# A nanobody on the helices of SlyA

An aspartate sat exposed on a helix near the C-terminal end of SlyA, a transcriptional regulator from Shimia. In the starting model, side chains from all three binding loops of a nanobody gathered around it.

The target sequence was: MAKSPKIFLLMNRAHAAMTRAVEQKTQALAGLSMPQLGVLALLSQKDGQAVSDMAQALSMRKSSLSGLIDRMGERGFVRRMRGAEDGRIVRIFLEPSALDLVRRVDPLVRTANARLLDGFTEAEQAVIGRFLMHIADQAEEIIAAVPVSEQEKAE

The starting nanobody was: QVQLVESGGGSVQAGGSLRLSCAASGQTSSLGYMGWFRQAPGKEREGVAALNTYAGRTYYADSVKGRFTVSLDNAKNTVYLQMNSLKPEDTALYYCAALGVLYKPRRLGNDYNYWGQGTQVTVSA

This is the structural model for those sequences.
Amino acid sequence: MAKSPKIFLLMNRAHAAMTRAVEQKTQALAGLSMPQLGVLALLSQKDGQAVSDMAQALSMRKSSLSGLIDRMGERGFVRRMRGAEDGRIVRIFLEPSALDLVRRVDPLVRTANARLLDGFTEAEQAVIGRFLMHIADQAEEIIAAVPVSEQEKAE
Amino acid sequence: QVQLVESGGGSVQAGGSLRLSCAASGQTSSLGYMGWFRQAPGKEREGVAALNTYAGRTYYADSVKGRFTVSLDNAKNTVYLQMNSLKPEDTALYYCAALGVLYKPRRLGNDYNYWGQGTQVTVSA
């Protein structure tokens, strides 16, 4: 008997398991927490981002991320700089020690990703990527359109 | 880092067609969205077309719907903009842009991470 997957439950369980495993590995390797890895990942894609943009990407409160940035700065991983055109906007940049750290961690991330995909064909891996990015792009609109009362359904 | 290089711009008479290409290089697997923007002299840069690089969903400005088509060749990491039934109003500098998977989708909004240098499209009456 074929069953539709329970997307909300399965994604929540998978996310929790992956988050715990990644944090245990990176804490042991480099003393990094999951939010700190997120900051490094964002800045590795584009250096010099505003804290507000990074907070939105990481689904963190701006104040929480700002405190995390301060602690990373104390470790010499990042620096805060004011924008040349708008001195009110503070942007975050990677320090060389963080760049070296990213280079050492990247092979481990690539290996872990490959192992997580083991047992799936190339076609299946493409569907996994398509589904995850579809949800990332469309979930808010799809869920917002779900009726919440019998009155909405009748109309 | 990601680098974007546009090509395919040029001059064409109204009613004609052009196909723009944007080749992406570098850490392209980290990209989630790619799009085309344009800026005419004296105007703000505006989004023209965009797509989700994994899911394939596309978005178009109302002014180009039915005339323009955005597509992706994953094997070549190249996004295309097929422009048909061109009008003088389509004259602009056309930019390719890309956005990383970690960012909230921008669709046709201007806040993309990476930008090409632009390619000129001129449509004469």
């Amino acid at each position: 008997m074929a069953k539709s997957p329970k997307i909300f439950l399965l994604m929540n369980r998978a996310h929790a398991a992956m988050t715990r495993a990644v944090e245990q590995k990176t804490q042991a390797l480099a003393g990094l927490s999951m939010p700190q890895l997120g900051v490094l990942a964002l800045l590795s894609q584009k250096d010099g981002q505003a804290v507000s943009d990074m907070a939105q990407a990481l689904s963190m409160r701006k104040s929480s991320l700002s405190g995390l940035i301060d602690r990373m700065g104390e470790r010499g991983f990042v620096r805060r700089m004011r924008g040349a055109e708008d001195g009110r906007i503070v942007r975050i940049f990677l320090e060389p020690s963080a760049l070296d750290l990213v280079r050492r961690v990247d092979p481990l991330v690539r290996t872990a990703n490959a192992r997580l995909l083991d047992g799936f064909t190339e076609a299946e891996q493409a569907v996994i990527g398509r589904f995850l990015m579809h949800i990332a792009d469309q979930a808010e609109e799809i869920i917002a359109a779900v009726p919440v009362s019998e009155q909405e359904k009748a109309e | 880092q990601v680098q974007l290089v546009e090509s395919g711009g040029g001059s064409v008479q109204a009613g004609g067609s052009l196909r723009l290409s944007c080749a992406a290089s570098g850490q392209t697997s980290s990209l989630g969205y790619m799009g085309w923007f344009r800026q005419a002299p004296g105007k703000e840069r505006e989004g023209v077309a965009a797509l989700n690089t994994y899911a394939g969903r596309t978005y178009y400005a109302d002014s180009v719907k039915g005339r323009f088509t955005v597509s992706l060749d994953n094997a070549k990491n190249t996004v295309y903009l097929q422009m048909n039934s061109l009008k003088p109003e389509d004259t602009a500098l056309y930019y390719c842009a890309a956005l990383g998977v970690l960012y909230k989708p921008r669709r046709l909004g201007n806040d993309y991470n990476y930008w090409g240098q632009g390619t000129q499209v001129t449509v004469s009456a």

Every structure here was a prediction, and every verdict on binding came from scoring those modelled interfaces rather than from measurement. Numbering runs sequentially along each chain, without an antibody scheme.

That aspartate, the target's Asp137, shared its helix with Met133, His134 and Gln138. The nanobody's CDR3 also reached a second patch of SlyA, around Leu42 and Gln45. The starting design served as the initial running best.

## Around the Met133 helix and Gln45

The first mutant combined S30Y and Y54S. The binder's Ser30 had grazed the target's Gln45, while Tyr54 lay against SlyA's Gly129 and Met133. Predicted binding was far weaker than for the running best. No reliable pose emerged, so the cause was uncertain, though serine would cover little of the surface that an aromatic ring had.

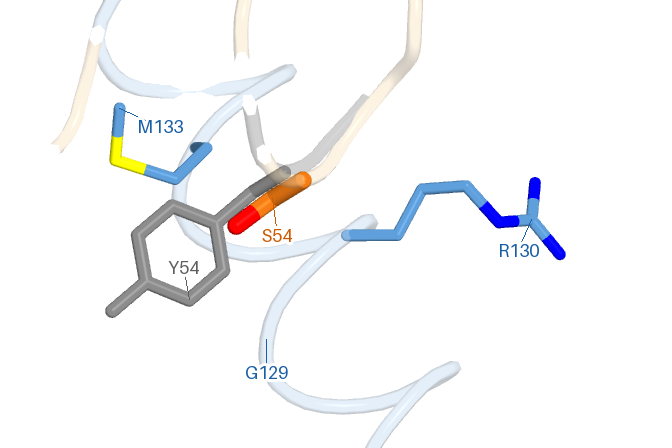
Y54S is shown near target Gly129, Arg130 and Met133, with the old side chain gray, the new one orange and target residues blue. Only one of the repeated predictions is pictured each time, with dashes for its possible hydrogen bonds; the text goes by what most predictions agree on, which may be fewer bonds.

Next came V101T and R107I. Val101 had brushed the target's Met133, and Arg107 had formed salt bridges with SlyA's Asp137 and Glu141 while hydrogen-bonding to the Asp137 backbone. This mutant underperformed in silico. Neither new residue held a steady contact, and removing a positive charge from an acidic patch was a plausible cost.

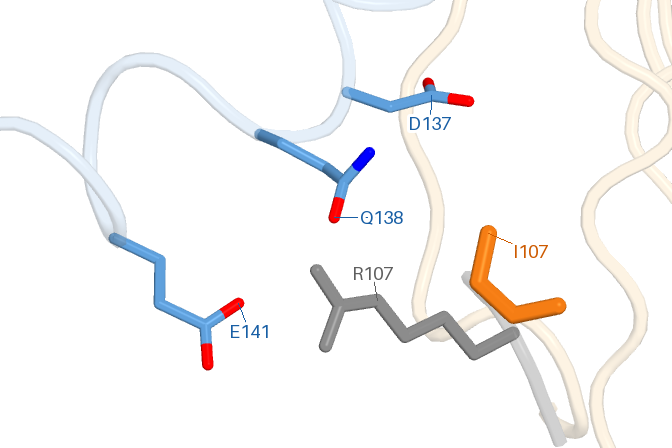
R107I is shown with target Asp137, Gln138 and Glu141.

G100P and V101L changed neighboring CDR3 residues that had only skimmed the target's Gln45 and Met133, respectively. Predicted binding weakened. Both new side chains packed against those same partners, so the contacts did not explain the loss.

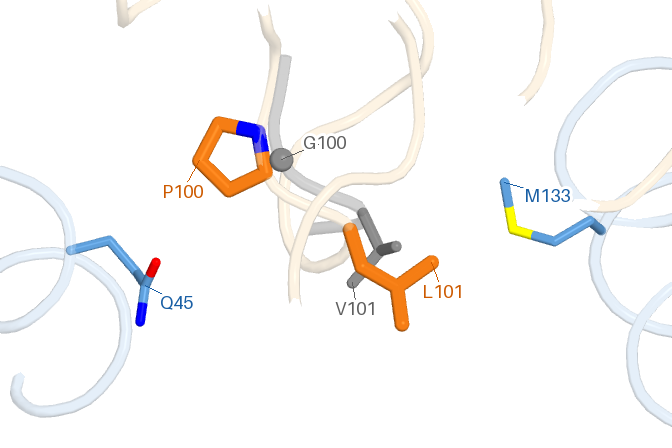
V101L and G100P are shown with target Gln45 and Met133.

A55S and G100L replaced an alanine resting on the target's His134 and the glycine near its Gln45. In silico, the mutant was level with the running best, which stayed in place. Leu100 and the binder's Ser30 now engaged Gln45, while Ser55 only grazed SlyA's Arg130. Gains and losses may have cancelled.

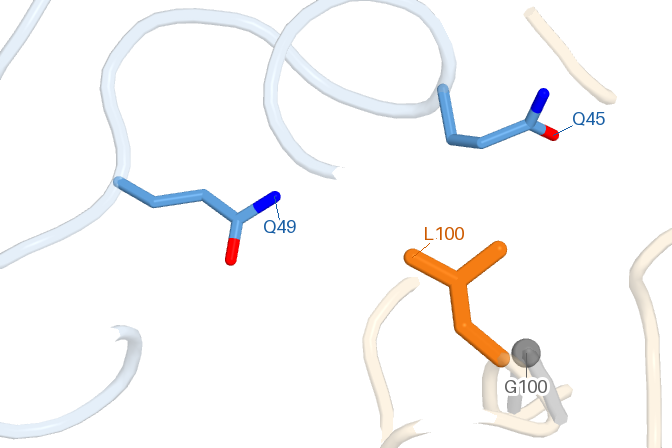
G100L is shown with target Gln45 and Gln49.

In CDR2, Y54F and R57I altered the tyrosine over the target's Gly129 and Met133 and the arginine hydrogen-bonded to its Gln138. The pair underperformed in silico. The model settled on no trustworthy pose, leaving it unclear which lost polar group mattered, if either.

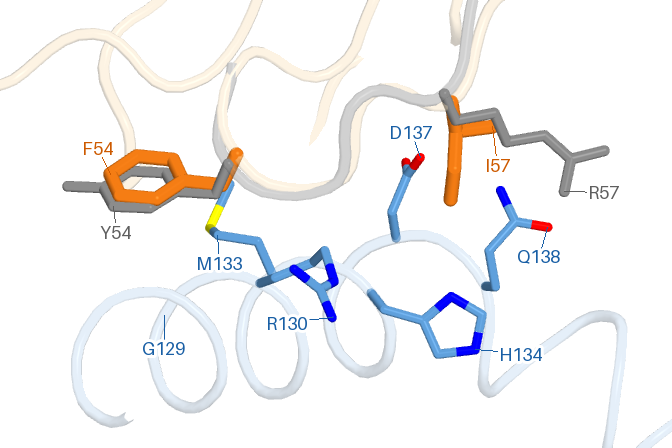
Y54F and R57I are shown with target Gly129, Met133, His134 and Gln138.

## The Leu42 patch and the Gln138 edge

Y59R came with L102Y. Tyr59 had hydrogen-bonded to the target's Asp137 and Gln138, and Leu102 had rested on its Leu42. Predicted binding was weaker. Tyr102 spread onto SlyA's Ala41 and the binder's Lys104 reached Asp137, but Arg59 scarcely met Gln138. Losing Tyr59's hydrogen bonds may have outweighed the additions.

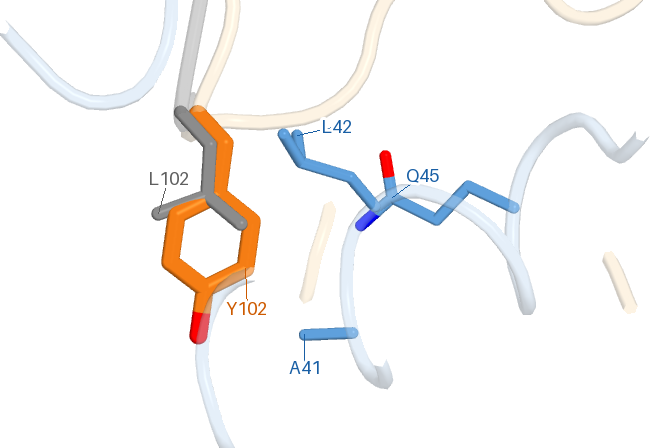
L102Y is shown with target Ala41, Leu42 and Gln45.

Another mutant paired G100L with L102W, replacing the glycine beside the target's Gln45 and the leucine on its Leu42. It outperformed the running best in silico, and both replacements were carried forward. Leu100 packed on Gln45, while Trp102 covered SlyA's Ala41, Leu42, Gln45 and Leu58 and hydrogen-bonded to Gln45. A broad ring with an NH donor seemed suited to this nonpolar patch with a polar rim, although neither replacement was tested alone. The gain came even though Arg107 lost its salt bridge to the target's Glu141.

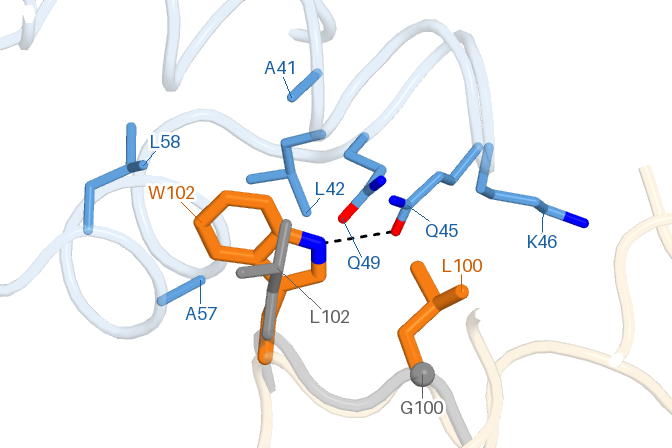
L102W and G100L are shown with target Ala41, Leu42, Gln45 and Leu58.

R57L stood alone, replacing an arginine that by now simply packed on the target's Gln138. Predicted binding came out weaker. Leucine kept that contact, so the contacts offered no clear explanation, but a purely nonpolar group may have suited these polar surroundings poorly.

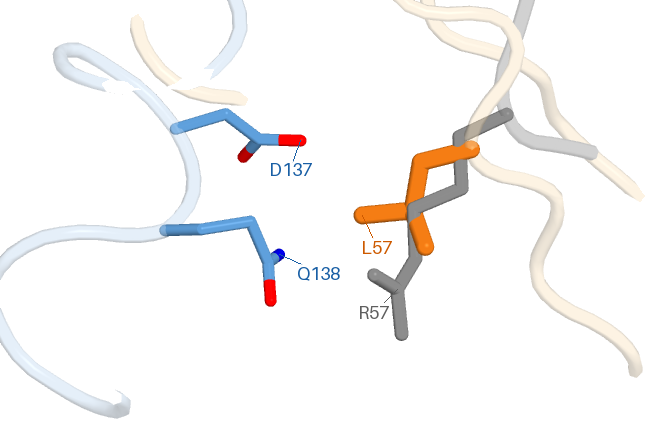
R57L is shown with target Asp137 and Gln138.

R57H changed the same arginine on Gln138, together with Y103F. Tyr103 had lain against the target's Leu42, Asp53 and Ala57 and hydrogen-bonded to its Gln49. Predicted binding was stronger, and this mutant became the running best. His57 packed against and hydrogen-bonded to SlyA's His134, Asp137 and Gln138, while Phe103 kept the tyrosine's packing without the hydrogen bond. The compact imidazole, able to donate and accept, looked a good match for that polar cluster, but this pair alone could not assign credit.

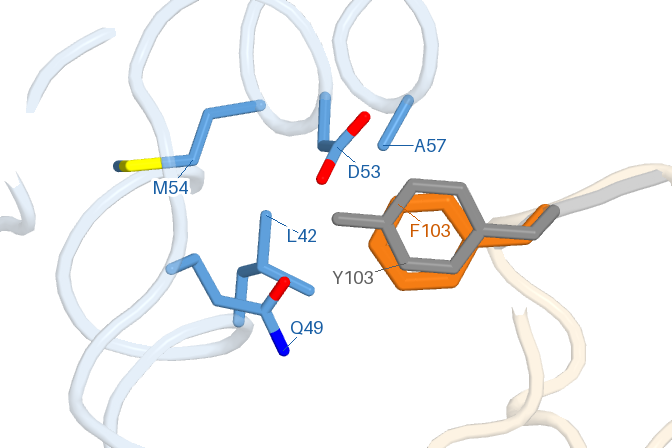
Y103F is shown with target Leu42, Gln49, Asp53 and Ala57.

V101A trimmed a valine lying on the target's Met133. Predicted binding was essentially unchanged, and valine was retained. Alanine still reached Met133, suggesting that the extra methyl groups added little.

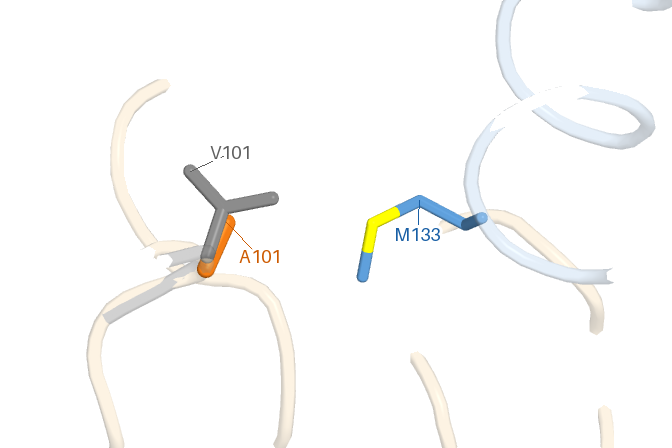
V101A is shown with target Met133.

A55S was then combined with W102F. Ala55 had sat on the target's His134, and Trp102 had spanned the Leu42 patch while hydrogen-bonding to SlyA's Gln45. The mutant underperformed by a wide margin in silico. Ser55 stayed on His134, but Phe102 touched only Leu42, and the binder's His57 lost its hydrogen bonds to His134 and Asp137. The smaller ring, lacking a donor, was a likely contributor, though serine could have disturbed nearby His57.

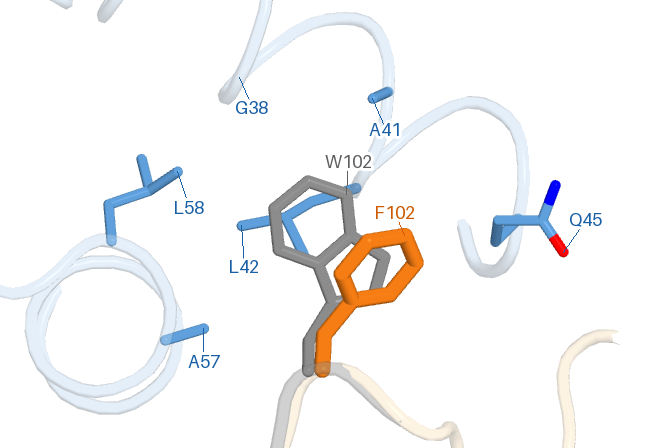
W102F is shown with target Ala41, Leu42, Gln45 and Leu58.

## The side chains around Asp137

H57R restored arginine in place of the histidine bonded to the target's His134, Asp137 and Gln138. Predicted binding fell. Arginine engaged only Gln138. Because nothing else was replaced, this showed that histidine itself was favored here, probably for its wider hydrogen-bond network.

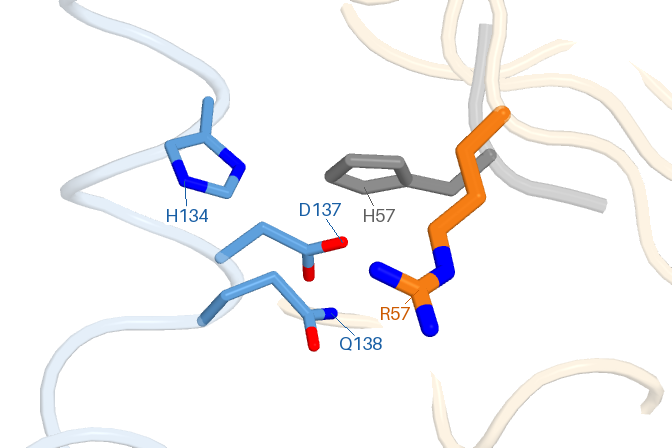
H57R is shown with target His134, Asp137 and Gln138.

Y33F removed a hydroxyl from CDR1, where Tyr33 had packed on the target's Met133 and Asp137 and hydrogen-bonded to the latter. The mutant outperformed the running best in silico and took its place. Phe33 kept only the Asp137 packing, but the binder's Asn52 gained hydrogen bonds to Asp137 and the Met133 backbone, and Tyr59 now also packed on Asp137. Dropping the hydroxyl may have let these neighbors settle closer.

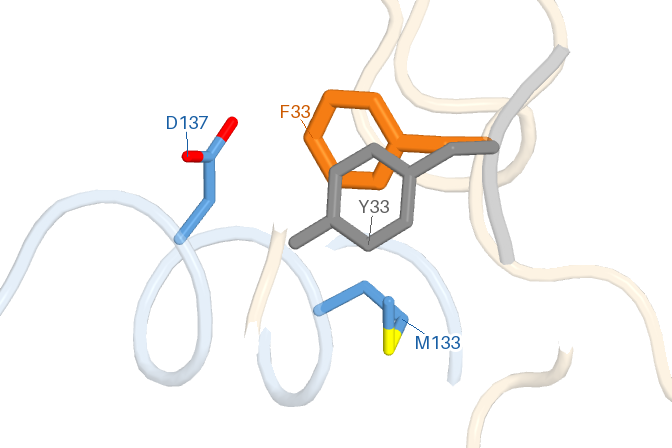
Y33F is shown with target Met133 and Asp137.

P105M replaced a CDR3 proline pressed against the target's Asp137. Much weaker predicted binding followed. Methionine still touched Asp137, but the binder's Arg107 lost both its salt bridge and its backbone hydrogen bond to that residue. The rigid proline had probably held the loop in a shape that positioned the arginine.

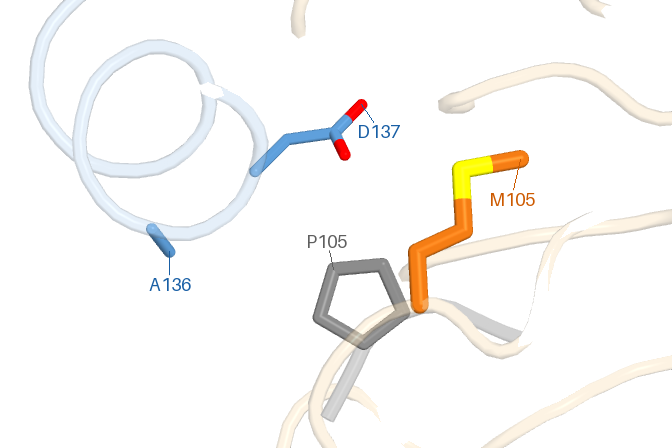
P105M is shown with target Ala136 and Asp137.

## The outer margins of the site

Y59N and R106G replaced the tyrosine bonded to the target's Asp137 and Gln138 and an arginine bonded to its Gln56. In silico, this mutant underperformed badly. Neither new residue kept a stable contact. Asparagine was presumably too short and glycine had no side chain to offer, but their separate costs were unknown.

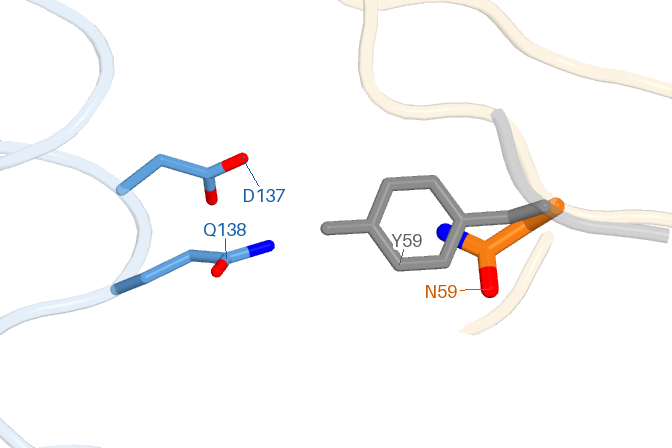
Y59N is shown with target Asp137 and Gln138.

Y114S shortened a tyrosine that had hydrogen-bonded to the backbone of the target's Gln45 and leaned on its Lys46. Predicted binding was weaker. Serine made no lasting contact, and the binder's Phe103 slipped off SlyA's Asp53. A hydroxyl apparently needed the ring's reach to be useful here.

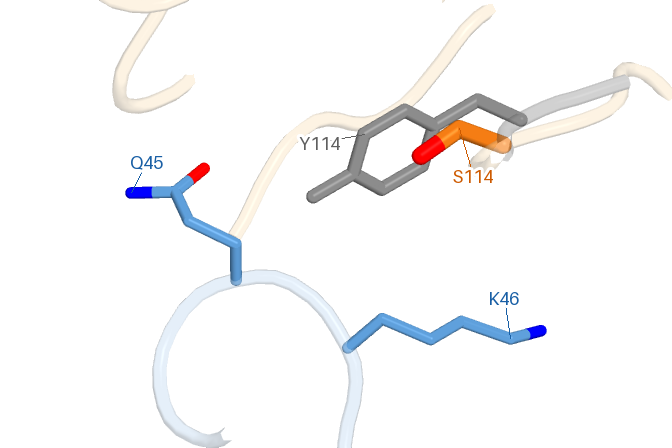
Y114S is shown with target Gln45 and Lys46.

A55D and Y59K introduced charges in place of the alanine on the target's His134 and the tyrosine bonded to its Asp137 and Gln138. Predicted binding dropped sharply. With no dependable pose, any reason was tentative, but lysine removed the same tyrosine lost in earlier weaker mutants, and aspartate added charge at a nonpolar side chain's contact.

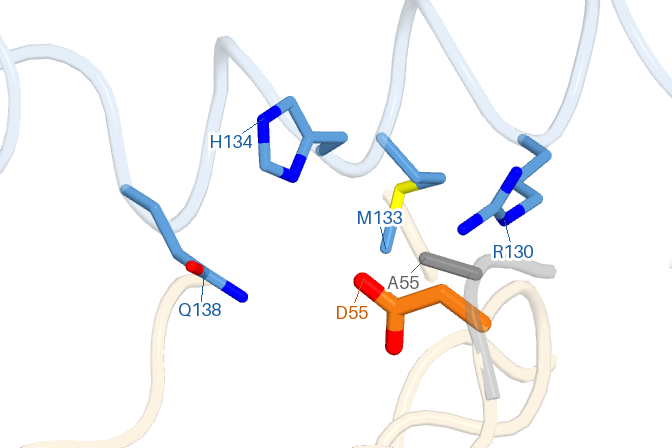
A55D is shown with target Arg130, Met133, His134 and Gln138.

## What the predictions favored on SlyA

The overall best design carried Y33F, R57H, G100L, L102W and Y103F. Its modelled interface was confident, and its predicted binding was far stronger than that of the start.

Its sequence was: QVQLVESGGGSVQAGGSLRLSCAASGQTSSLGFMGWFRQAPGKEREGVAALNTYAGHTYYADSVKGRFTVSLDNAKNTVYLQMNSLKPEDTALYYCAALLVWFKPRRLGNDYNYWGQGTQVTVSA

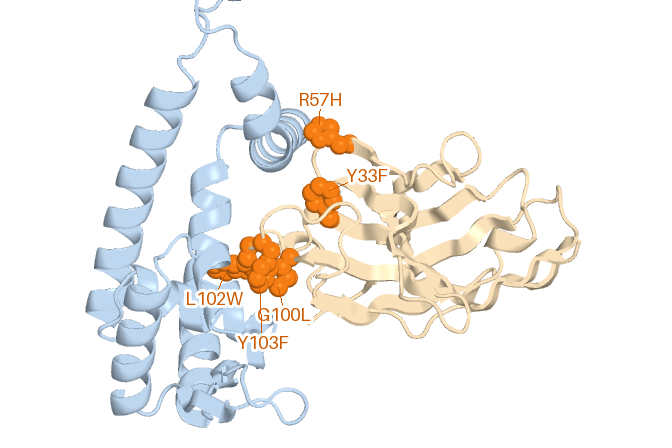
The final complex is shown with the target pale blue, the binder pale orange and side chains that differ from the start as orange spheres.

Around the target's Asp137, the predictions favored well-placed polar partners: histidine at binder position 57, with Asn52, Tyr59 and Arg107 retained. Phenylalanine was preferred to tyrosine at 33, and a rigid proline to methionine at 105. Along SlyA's Met133 and His134, the binder kept an aromatic ring at 54 and alanine at 55, while valine and alanine served equally at 101.

On the target's Leu42 patch, the favored combination was tryptophan at binder position 102, flanked by Leu100 and Phe103, with Tyr114 reaching SlyA's Gln45 backbone.

The predictions argued against aliphatic side chains at 57 and against shortening Tyr114. Mutants that shrank Trp102, removed Arg107 or replaced Tyr54 or Tyr59 also did worse, though always alongside another replacement. Positive charge at 59 did not substitute for the tyrosine in those mutants, however acidic the target surface nearby.